Client: What is the target, and where does the binder sit?

Consultant: It is a TonB family C-terminal domain-containing protein from Neolewinella. The site spans an exposed strand edge and the neighboring helix, sheet and loops. All structures and binding effects here are computed estimates, untested by experiment.

Client: The target sequence is: MALCDYLKNPSERKECMTEHIIKIIYGNLKWPPLARESCVEGMAVISFAVTETGVLEDFKIVRDPGAGTGEEALRVVKLLAEETGPWHPGTAGPDRKPVRVQYNMPVKFKLR

The starting 67-residue minibinder is: GHVEVGLFPLAFESEEALEAEVERLMAANPDDPEFVAFAREQGREARRALRRAIAEGPFSILRAPWN

Structure prediction before any mutation:
Amino acid sequence: MALCDYLKNPSERKECMTEHIIKIIYGNLKWPPLARESCVEGMAVISFAVTETGVLEDFKIVRDPGAGTGEEALRVVKLLAEETGPWHPGTAGPDRKPVRVQYNMPVKFKLR
Amino acid sequence: GHVEVGLFPLAFESEEALEAEVERLMAANPDDPEFVAFAREQGREARRALRRAIAEGPFSILRAPWN
């Protein structure tokens, strides 16, 4: 994320990215009515790839607690991509060539 | 209610970097067994992939977008 590029320390850049991700998820997540009414909680896991050019794509629900939680997690992760993209791509090898990297994003819904 | 959110890349430059990330994901919600189990599962999958990459070709340093 370009928002965090001013930080010289990789650990600080990671913390900065994490904080913005949490703010965007929290600010946009809506508990599905069926999940709230049925007291459904659990971990949704959304998978996506960051391409060699930093584009976020290939979003999938890979774990779904049900009652709309997987779909809501997917919606907000796609929104996160729109709000924060493009990301810096991952790199590999001594030449630091851009490569596609897969990410897993757990979003666990808890009643308490 | 609330949500617990994480982000786990499936690319690491070393086993040390991978272990640190697993520990960080676990520490975010240490009393949540499902979250801790997920972190361990991700660590096993990523470790397997990293060791395979090292064994099958020239060692590649994979750097996450915050590096």
């Amino acid at each position: 994320m370009a928002l965090c590029d001013y930080l010289k320390n990789p650990s600080e850049r990671k913390e900065c990215m994490t904080e913005h991700i949490i703010k965007i998820i929290y600010g946009n997540l809506k508990w599905p009515p069926l999940a709230r009414e049925s007291c459904v909680e659990g971990m949704a896991v959304i998978s996506f790839a960051v391409t060699e050019t930093g584009v976020l794509e290939d979003f999938k629900i890979v774990r779904d607690p049900g009652a709309g939680t997987g779909e809501e997690a997917l919606r907000v992760v796609k929104l996160l991509a729109e709000e924060t993209g493009p990301w810096h791509p991952g790199t590999a090898g001594p030449d630091r060539k851009p490569v596609r990297v897969q990410y897993n994003m757990p979003v666990k819904f808890k009643l308490r | 209610g609330h949500v617990e959110v994480g982000l786990f890349p499936l690319a690491f430059e070393s086993e040390e970097a991978l272990e640190a990330e697993v520990e960080r994901l676990m520490a975010a919600n240490p009393d949540d067994p499902e979250f801790v189990a997920f972190a361990r599962e991700q660590g096993r999958e990523a470790r397997r992939a990293l060791r395979r990459a090292i064994a099958e070709g020239p060692f590649s340093i994979l750097r996450a977008p915050w590096n």

Is weaker binding predicted with F to E at position 59 of the binder?

Consultant: No, far better binding is predicted, and this mutant becomes the current lead. In its loop, F59 has no steady target contact. E59 lies near the like-charged target D95, which hardly explains the gain, though binder P58 now rests on target P94. Perhaps this spot prefers a polar side chain.

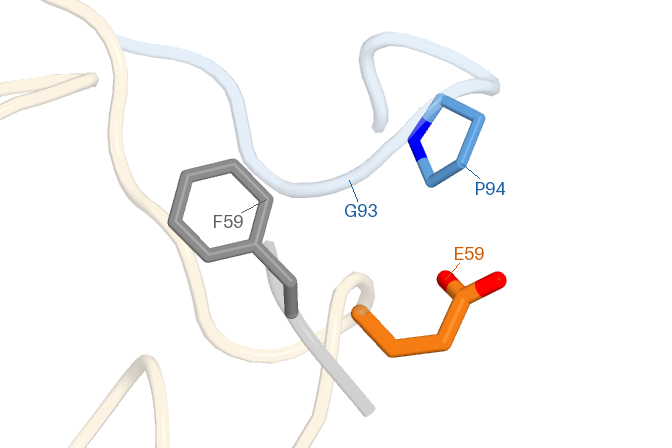
F to E at position 59 near target G93 and P94, with the old binder laid onto the new pose, the old side chain gray, the new orange and target residues blue. Each close-up shows one of several predicted models, with close polar atoms joined by dashes; some don't hold up in repeat predictions, and the text doesn't count them.

Client: Say we put in G to F at position 6. Gain, loss, or no real change?

Consultant: A large predicted loss. Both residues form a backbone hydrogen bond with target P106. The ring adds packing there, but binder E34 stops packing against target K108. Glycine's small size or backbone freedom may suit this loop.

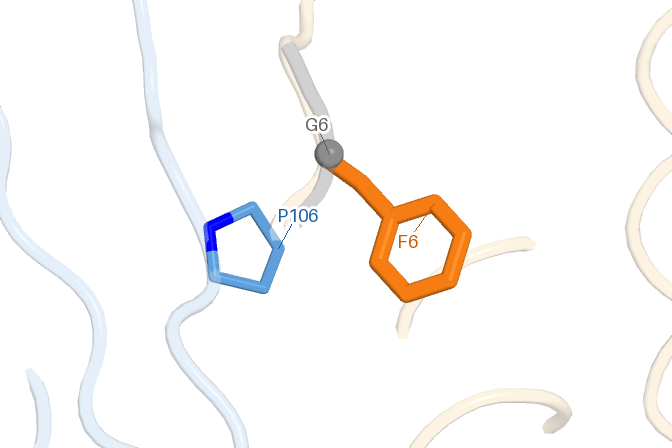
G to F at position 6, beside target P106.

Client: Would E to Y at position 4, with E to R at position 21, be expected to raise or lower binding?

Consultant: It is predicted to lower it sharply. In the current lead, E4 on the strand and E21 on the first helix form salt bridges with target K110 and K14, respectively. The mutant cannot be placed reliably. Lost charge pairing is a plausible cause, but neither swap can be singled out.

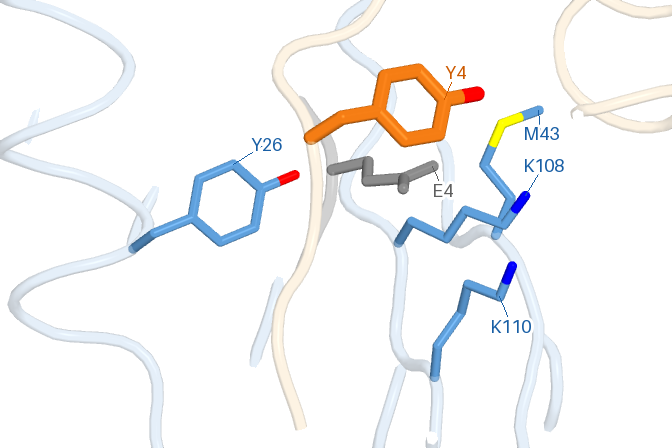
E to Y at position 4, with target Y26, M43, K108 and K110.

Client: Is the mutant with F to I at position 8 expected to bind less well than the current lead?

Consultant: Yes, much weaker binding is expected. F8 makes a backbone hydrogen bond with target N104, whereas I8 only grazes that residue and Y103. Isoleucine branches close to the backbone and may distort the pairing.

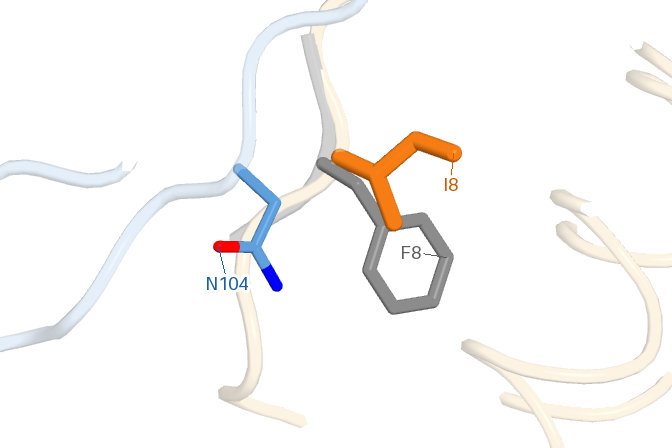
F to I at position 8, beside target N104.

Client: Suppose we make P to W at position 9. Gain, loss, or neither?

Consultant: A large modeled loss. P9 rests against target Y103. Tryptophan also reaches target G90 and V101, but binder V3 loses contact with target Y26 and V107. The bulk may shift the whole N-terminal segment.

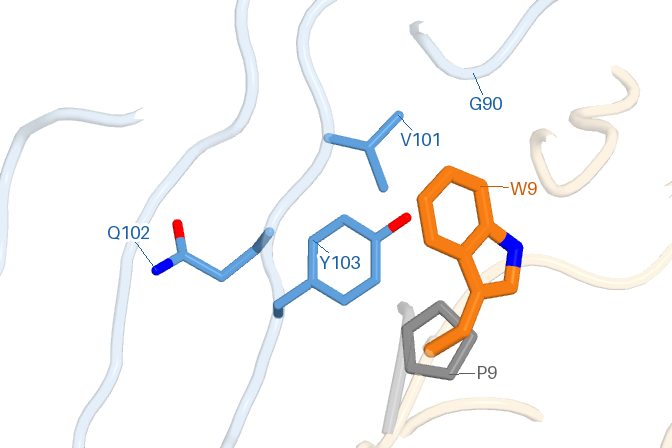
P to W at position 9, with target G90, V101 and Y103.

Client: Would A to R at position 49 be expected to raise or lower binding?

Consultant: Raise it, by prediction, so R49 joins E59 in the current lead. A49, on the second helix, has no lasting target contact, while arginine is long enough to hydrogen-bond with target Q102. Binder L7 also gains packing against target F48 and M105, and both effects may help.

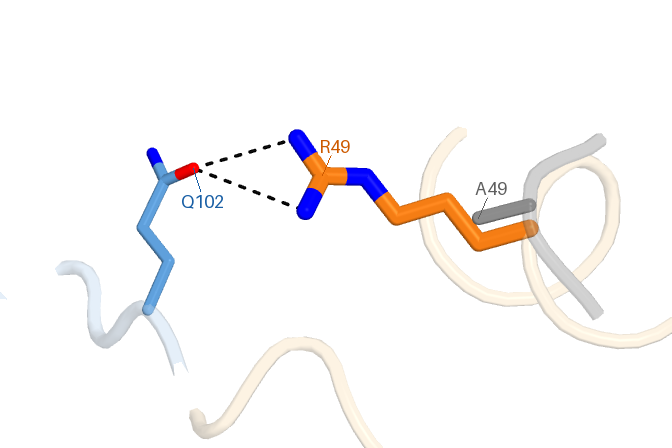
A to R at position 49, beside target Q102.

Client: Is weaker binding expected from L to T at position 7 plus R to T at position 49?

Consultant: Yes, weaker binding is predicted. L7 nestles among target F48, W87, Y103 and M105, while the smaller, polar T7 meets I21 and M105. T49 gives up the bond to target Q102. Either loss could matter.

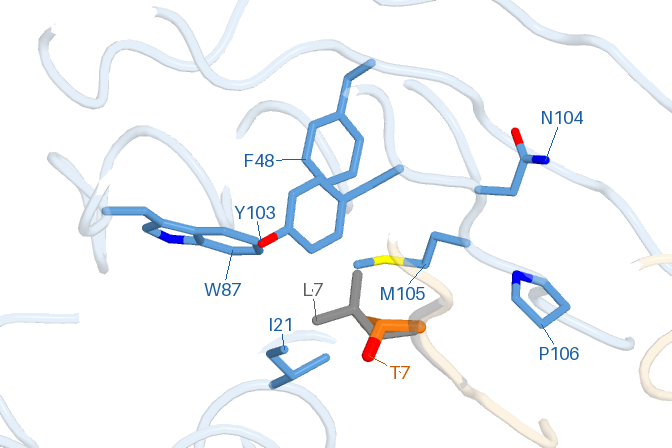
L to T at position 7, with target I21, F48, W87, Y103 and M105.

Client: Say we introduce A to L at position 64. Gain, loss, or no real change?

Consultant: A predicted loss. Neither residue touches the target steadily from this loop position, so the effect may be indirect. Binder R63 loses a hydrogen bond to target T91, and binder W66 leaves target Y103.

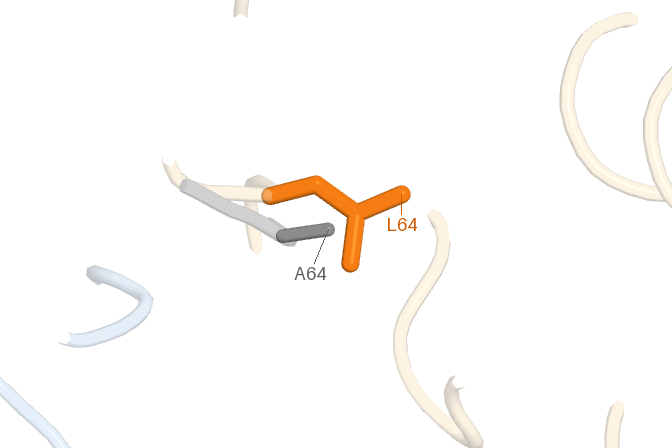
A to L at position 64, with no target residue close enough to draw.

Client: Is F to L at position 38 predicted to raise or lower binding?

Consultant: It is expected to lower it. Both side chains reach from the second helix to target M43, V45 and P106, but binder L7 loses target F48 and M105. The larger ring may seat the binder better, though local contacts leave that unclear.

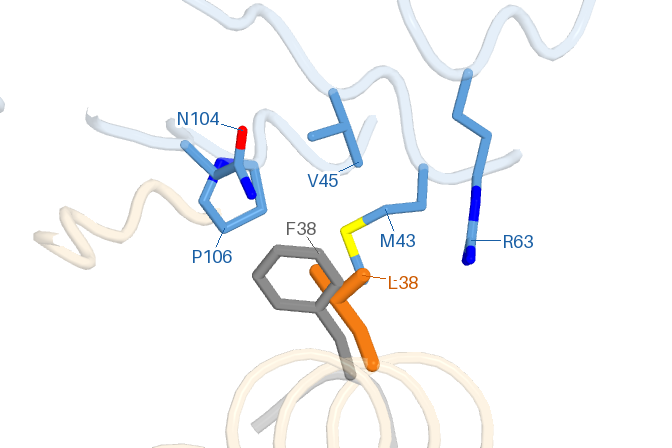
F to L at position 38, with target M43, V45 and P106.

Client: Would the mutant with D to Q at position 32 be expected to bind less well than the current lead?

Consultant: Yes, weaker binding is predicted. From its loop, D32 forms salt bridges with target K108 and K110, which neutral glutamine only brushes. Binder E4 also loses its bridge to K110. These lysines appear to favor acidic partners.

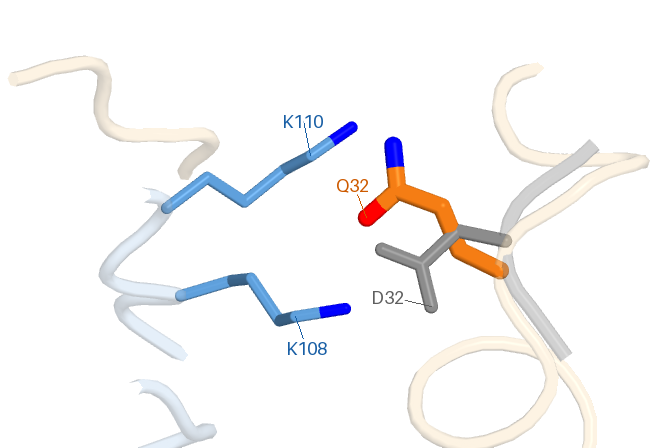
D to Q at position 32, with target K108 and K110.

Client: Take V to K at position 3 with E to F at position 59. Gain, loss, or neither?

Consultant: A computed loss. V3 sits in a largely nonpolar patch of target Y26, L29, V107, K108 and F109. Charged K3 merely skims target T18 and I22, and binder H2 and E4 lose their backbone pairing. F59 touches target P94 but undoes an earlier favorable swap, so both changes may contribute.

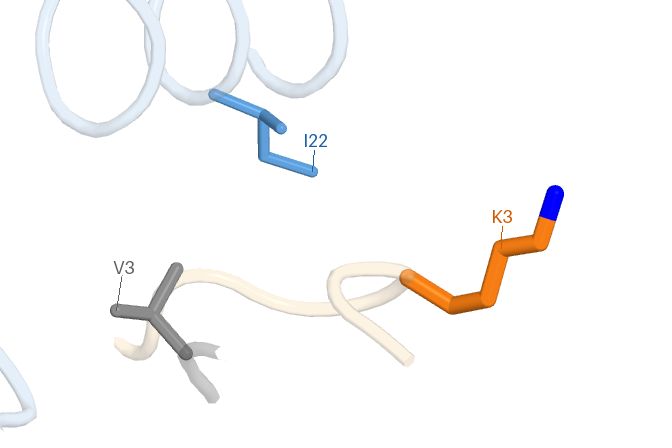
V to K at position 3 near target I22, with the old binder laid onto the new pose.

Client: Would P to K at position 9 be expected to raise or lower binding?

Consultant: Lower it, by prediction. Lysine keeps the contact with target Y103 and adds V101, yet binder I61 and R63 lose their backbone bonds to target G93 and T91. As the tryptophan mutant also suggests, compact, rigid proline may keep other segments aligned.

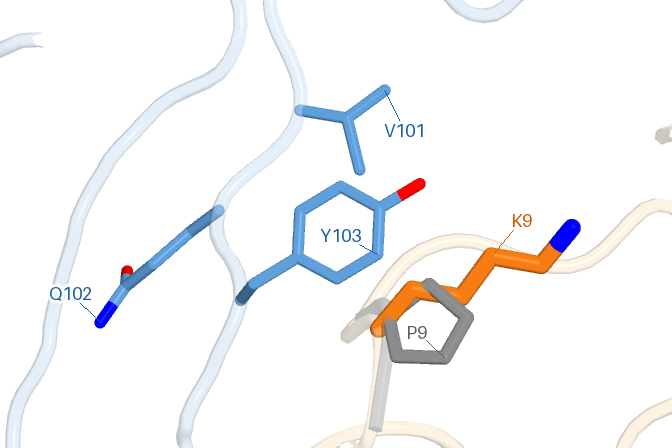
P to K at position 9, with target V101, Q102 and Y103.

Client: Is weaker binding expected from P to S at position 9 plus F to V at position 35?

Consultant: Yes, far weaker binding is predicted. Serine still meets target Y103, as proline does. On the second helix, F35 lies against target M43 and P106, while valine scarcely reaches M43 and K108. A looser loop and thinner packing are both possible causes.

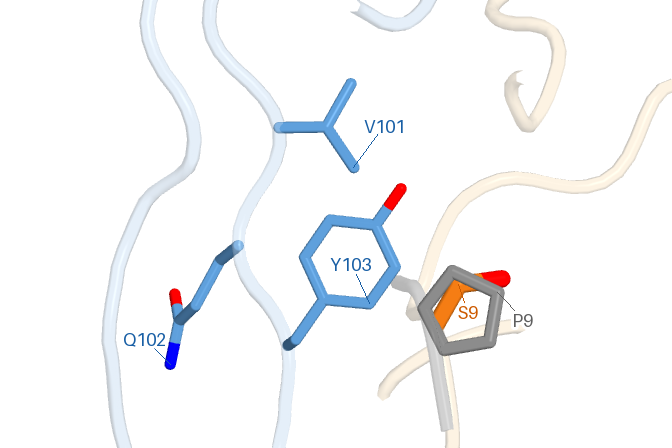
P to S at position 9, with target V101, Q102 and Y103.

Client: Say we combine V to I at position 3 with L to E at position 10. Gain, loss, or no real change?

Consultant: A large predicted loss. Of valine's target partners, I3 keeps only Y26. E10 touches target Y103 in place of leucine's packing and backbone bond with Q102. Binder H2 and E4 lose their backbone bonds too, suggesting that pairing frays at both ends, though the swaps' effects cannot be separated.

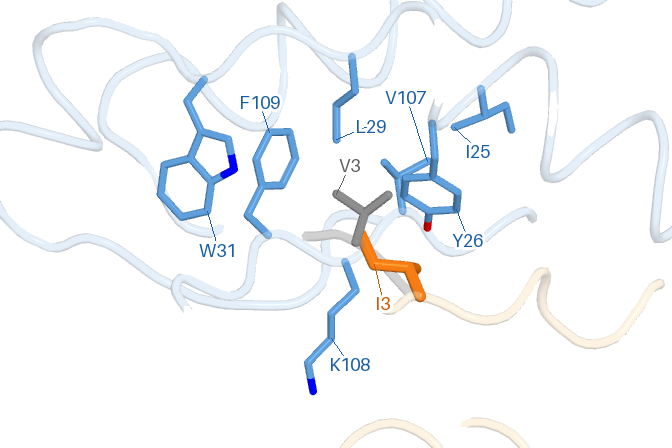
V to I at position 3, with target Y26, L29, V107 and F109.

Client: Would G to W at position 6, with D to Y at position 32, be expected to raise or lower binding?

Consultant: Lower it, by prediction. W6 keeps glycine's backbone bond to target P106 and adds packing there and at K108. Y32 still touches target K108 but forfeits both salt bridges. The added aromatic contact apparently fails to compensate.

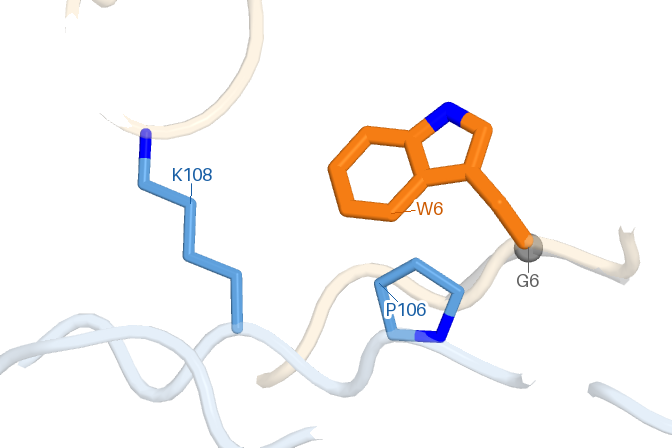
G to W at position 6, with target P106 and K108.

Client: Is the mutant with P to E at position 9 plus W to V at position 66 predicted to bind less well than the current lead?

Consultant: Yes, much weaker binding is expected. In the current lead, both binder residues touch target Y103, and W66, near the C-terminus, also covers target K14 and M17. The mutant has no dependable modeled placement, so contacts cannot show which swap matters.

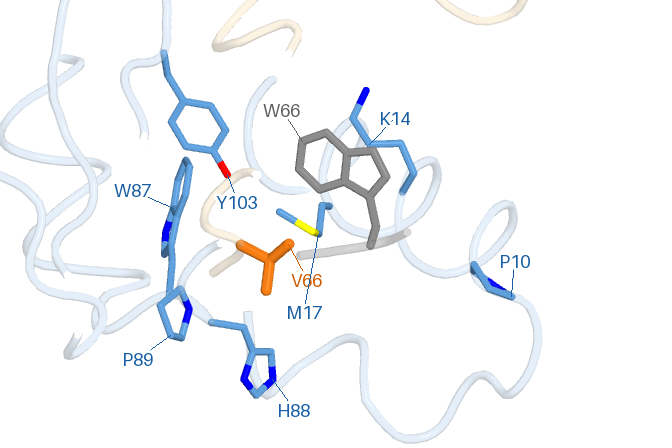
W to V at position 66 near target K14, M17 and Y103, with the mutant laid onto the earlier design's pose.

Client: Take L to V at position 18 with R to K at position 63. Gain, loss, or neither?

Consultant: No real change is predicted, so the current lead stays. Position 18, in the first helix, has no steady target contact either way. Binder K63 keeps the backbone bond to target T91 but drops arginine's other bonds to T91 and G93, along with its contact with like-charged target R96. These effects may offset each other.

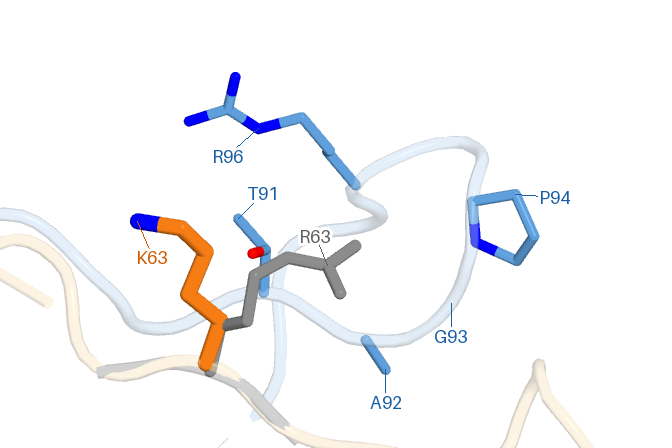
R to K at position 63, with target T91, G93 and R96.

Client: Would E to M at position 59 be expected to raise or lower binding?

Consultant: It is predicted to lower it. Methionine rests on target P94 and removes the like-charge pairing with D95, so the contacts do not explain the drop. Together with phenylalanine, it suggests that greasy side chains suit this loop position less well than glutamate.

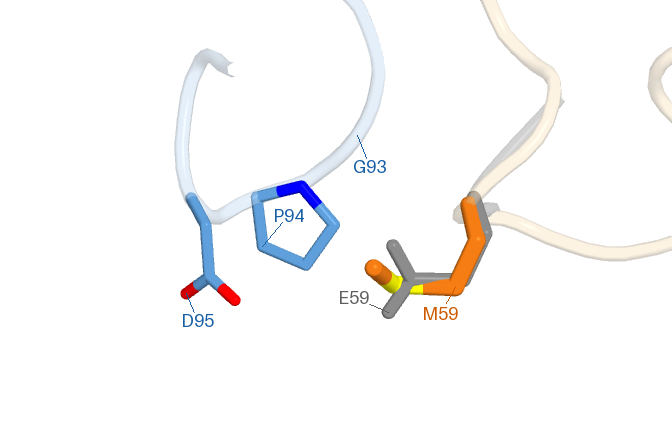
E to M at position 59, with target G93, P94 and D95.

Client: Is weaker binding expected from F to W at position 35 plus L to V at position 62?

Consultant: No, better binding is predicted, and both swaps enter the current lead. W35 keeps target M43 and P106, and its broader ring adds K108. In the loop, V62 meets target V99 where leucine meets A92. Binder N29 gains a hydrogen bond to target K110, and W66 reaches target I21, though binder E4 loses its salt bridge. Neither swap earns the credit alone.

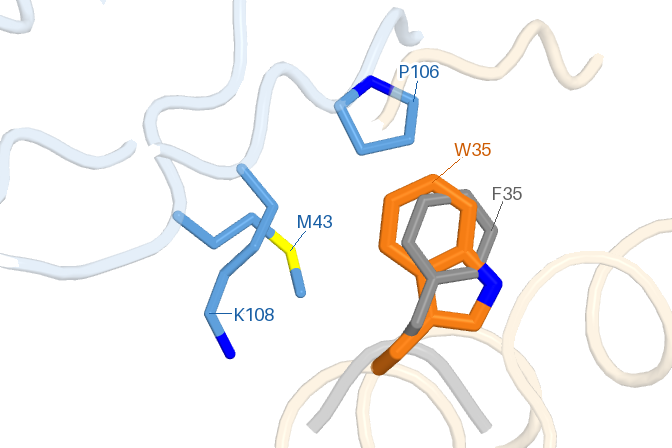
F to W at position 35, with target M43, P106 and K108.

Client: Which design is best overall?

Consultant: That mutant, which carries E59, R49, W35 and V62 and is predicted to bind far better than the start. Its sequence is: GHVEVGLFPLAFESEEALEAEVERLMAANPDDPEWVAFAREQGREARRRLRRAIAEGPESIVRAPWN

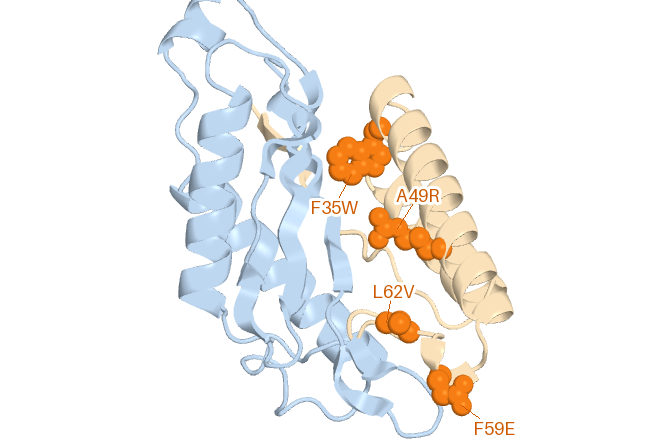
The whole final complex, with the target pale blue, the binder pale orange and side chains that differ from the start as orange spheres.

Client: What does this target want from a binder?

Consultant: The predictions favor backbone pairing from binder positions 2, 4, 6, 8 and 10 along the target strand from K110 to Q102. Within that binder segment, they favor nonpolar V3 and L7 against hydrophobic patches, glycine at 6, phenylalanine at 8 and proline at 9.

They also favor aromatics at 35 and 38 over target M43 and P106, an acid at 32 facing target K108 and K110, and arginine at 49 reaching target Q102. In the binder's C-terminal loop, they prefer glutamate at 59 and small alanine at 64. Support for binder V3, E4, L7, E21, W35, V62 and W66 is less direct, since it comes from paired swaps.

The predictions argue against bulk at 6, 9 or 64, greasy residues at 59, and removing acids that face the target's lysines. An extra local contact seldom pays when backbone pairing or packing elsewhere is lost.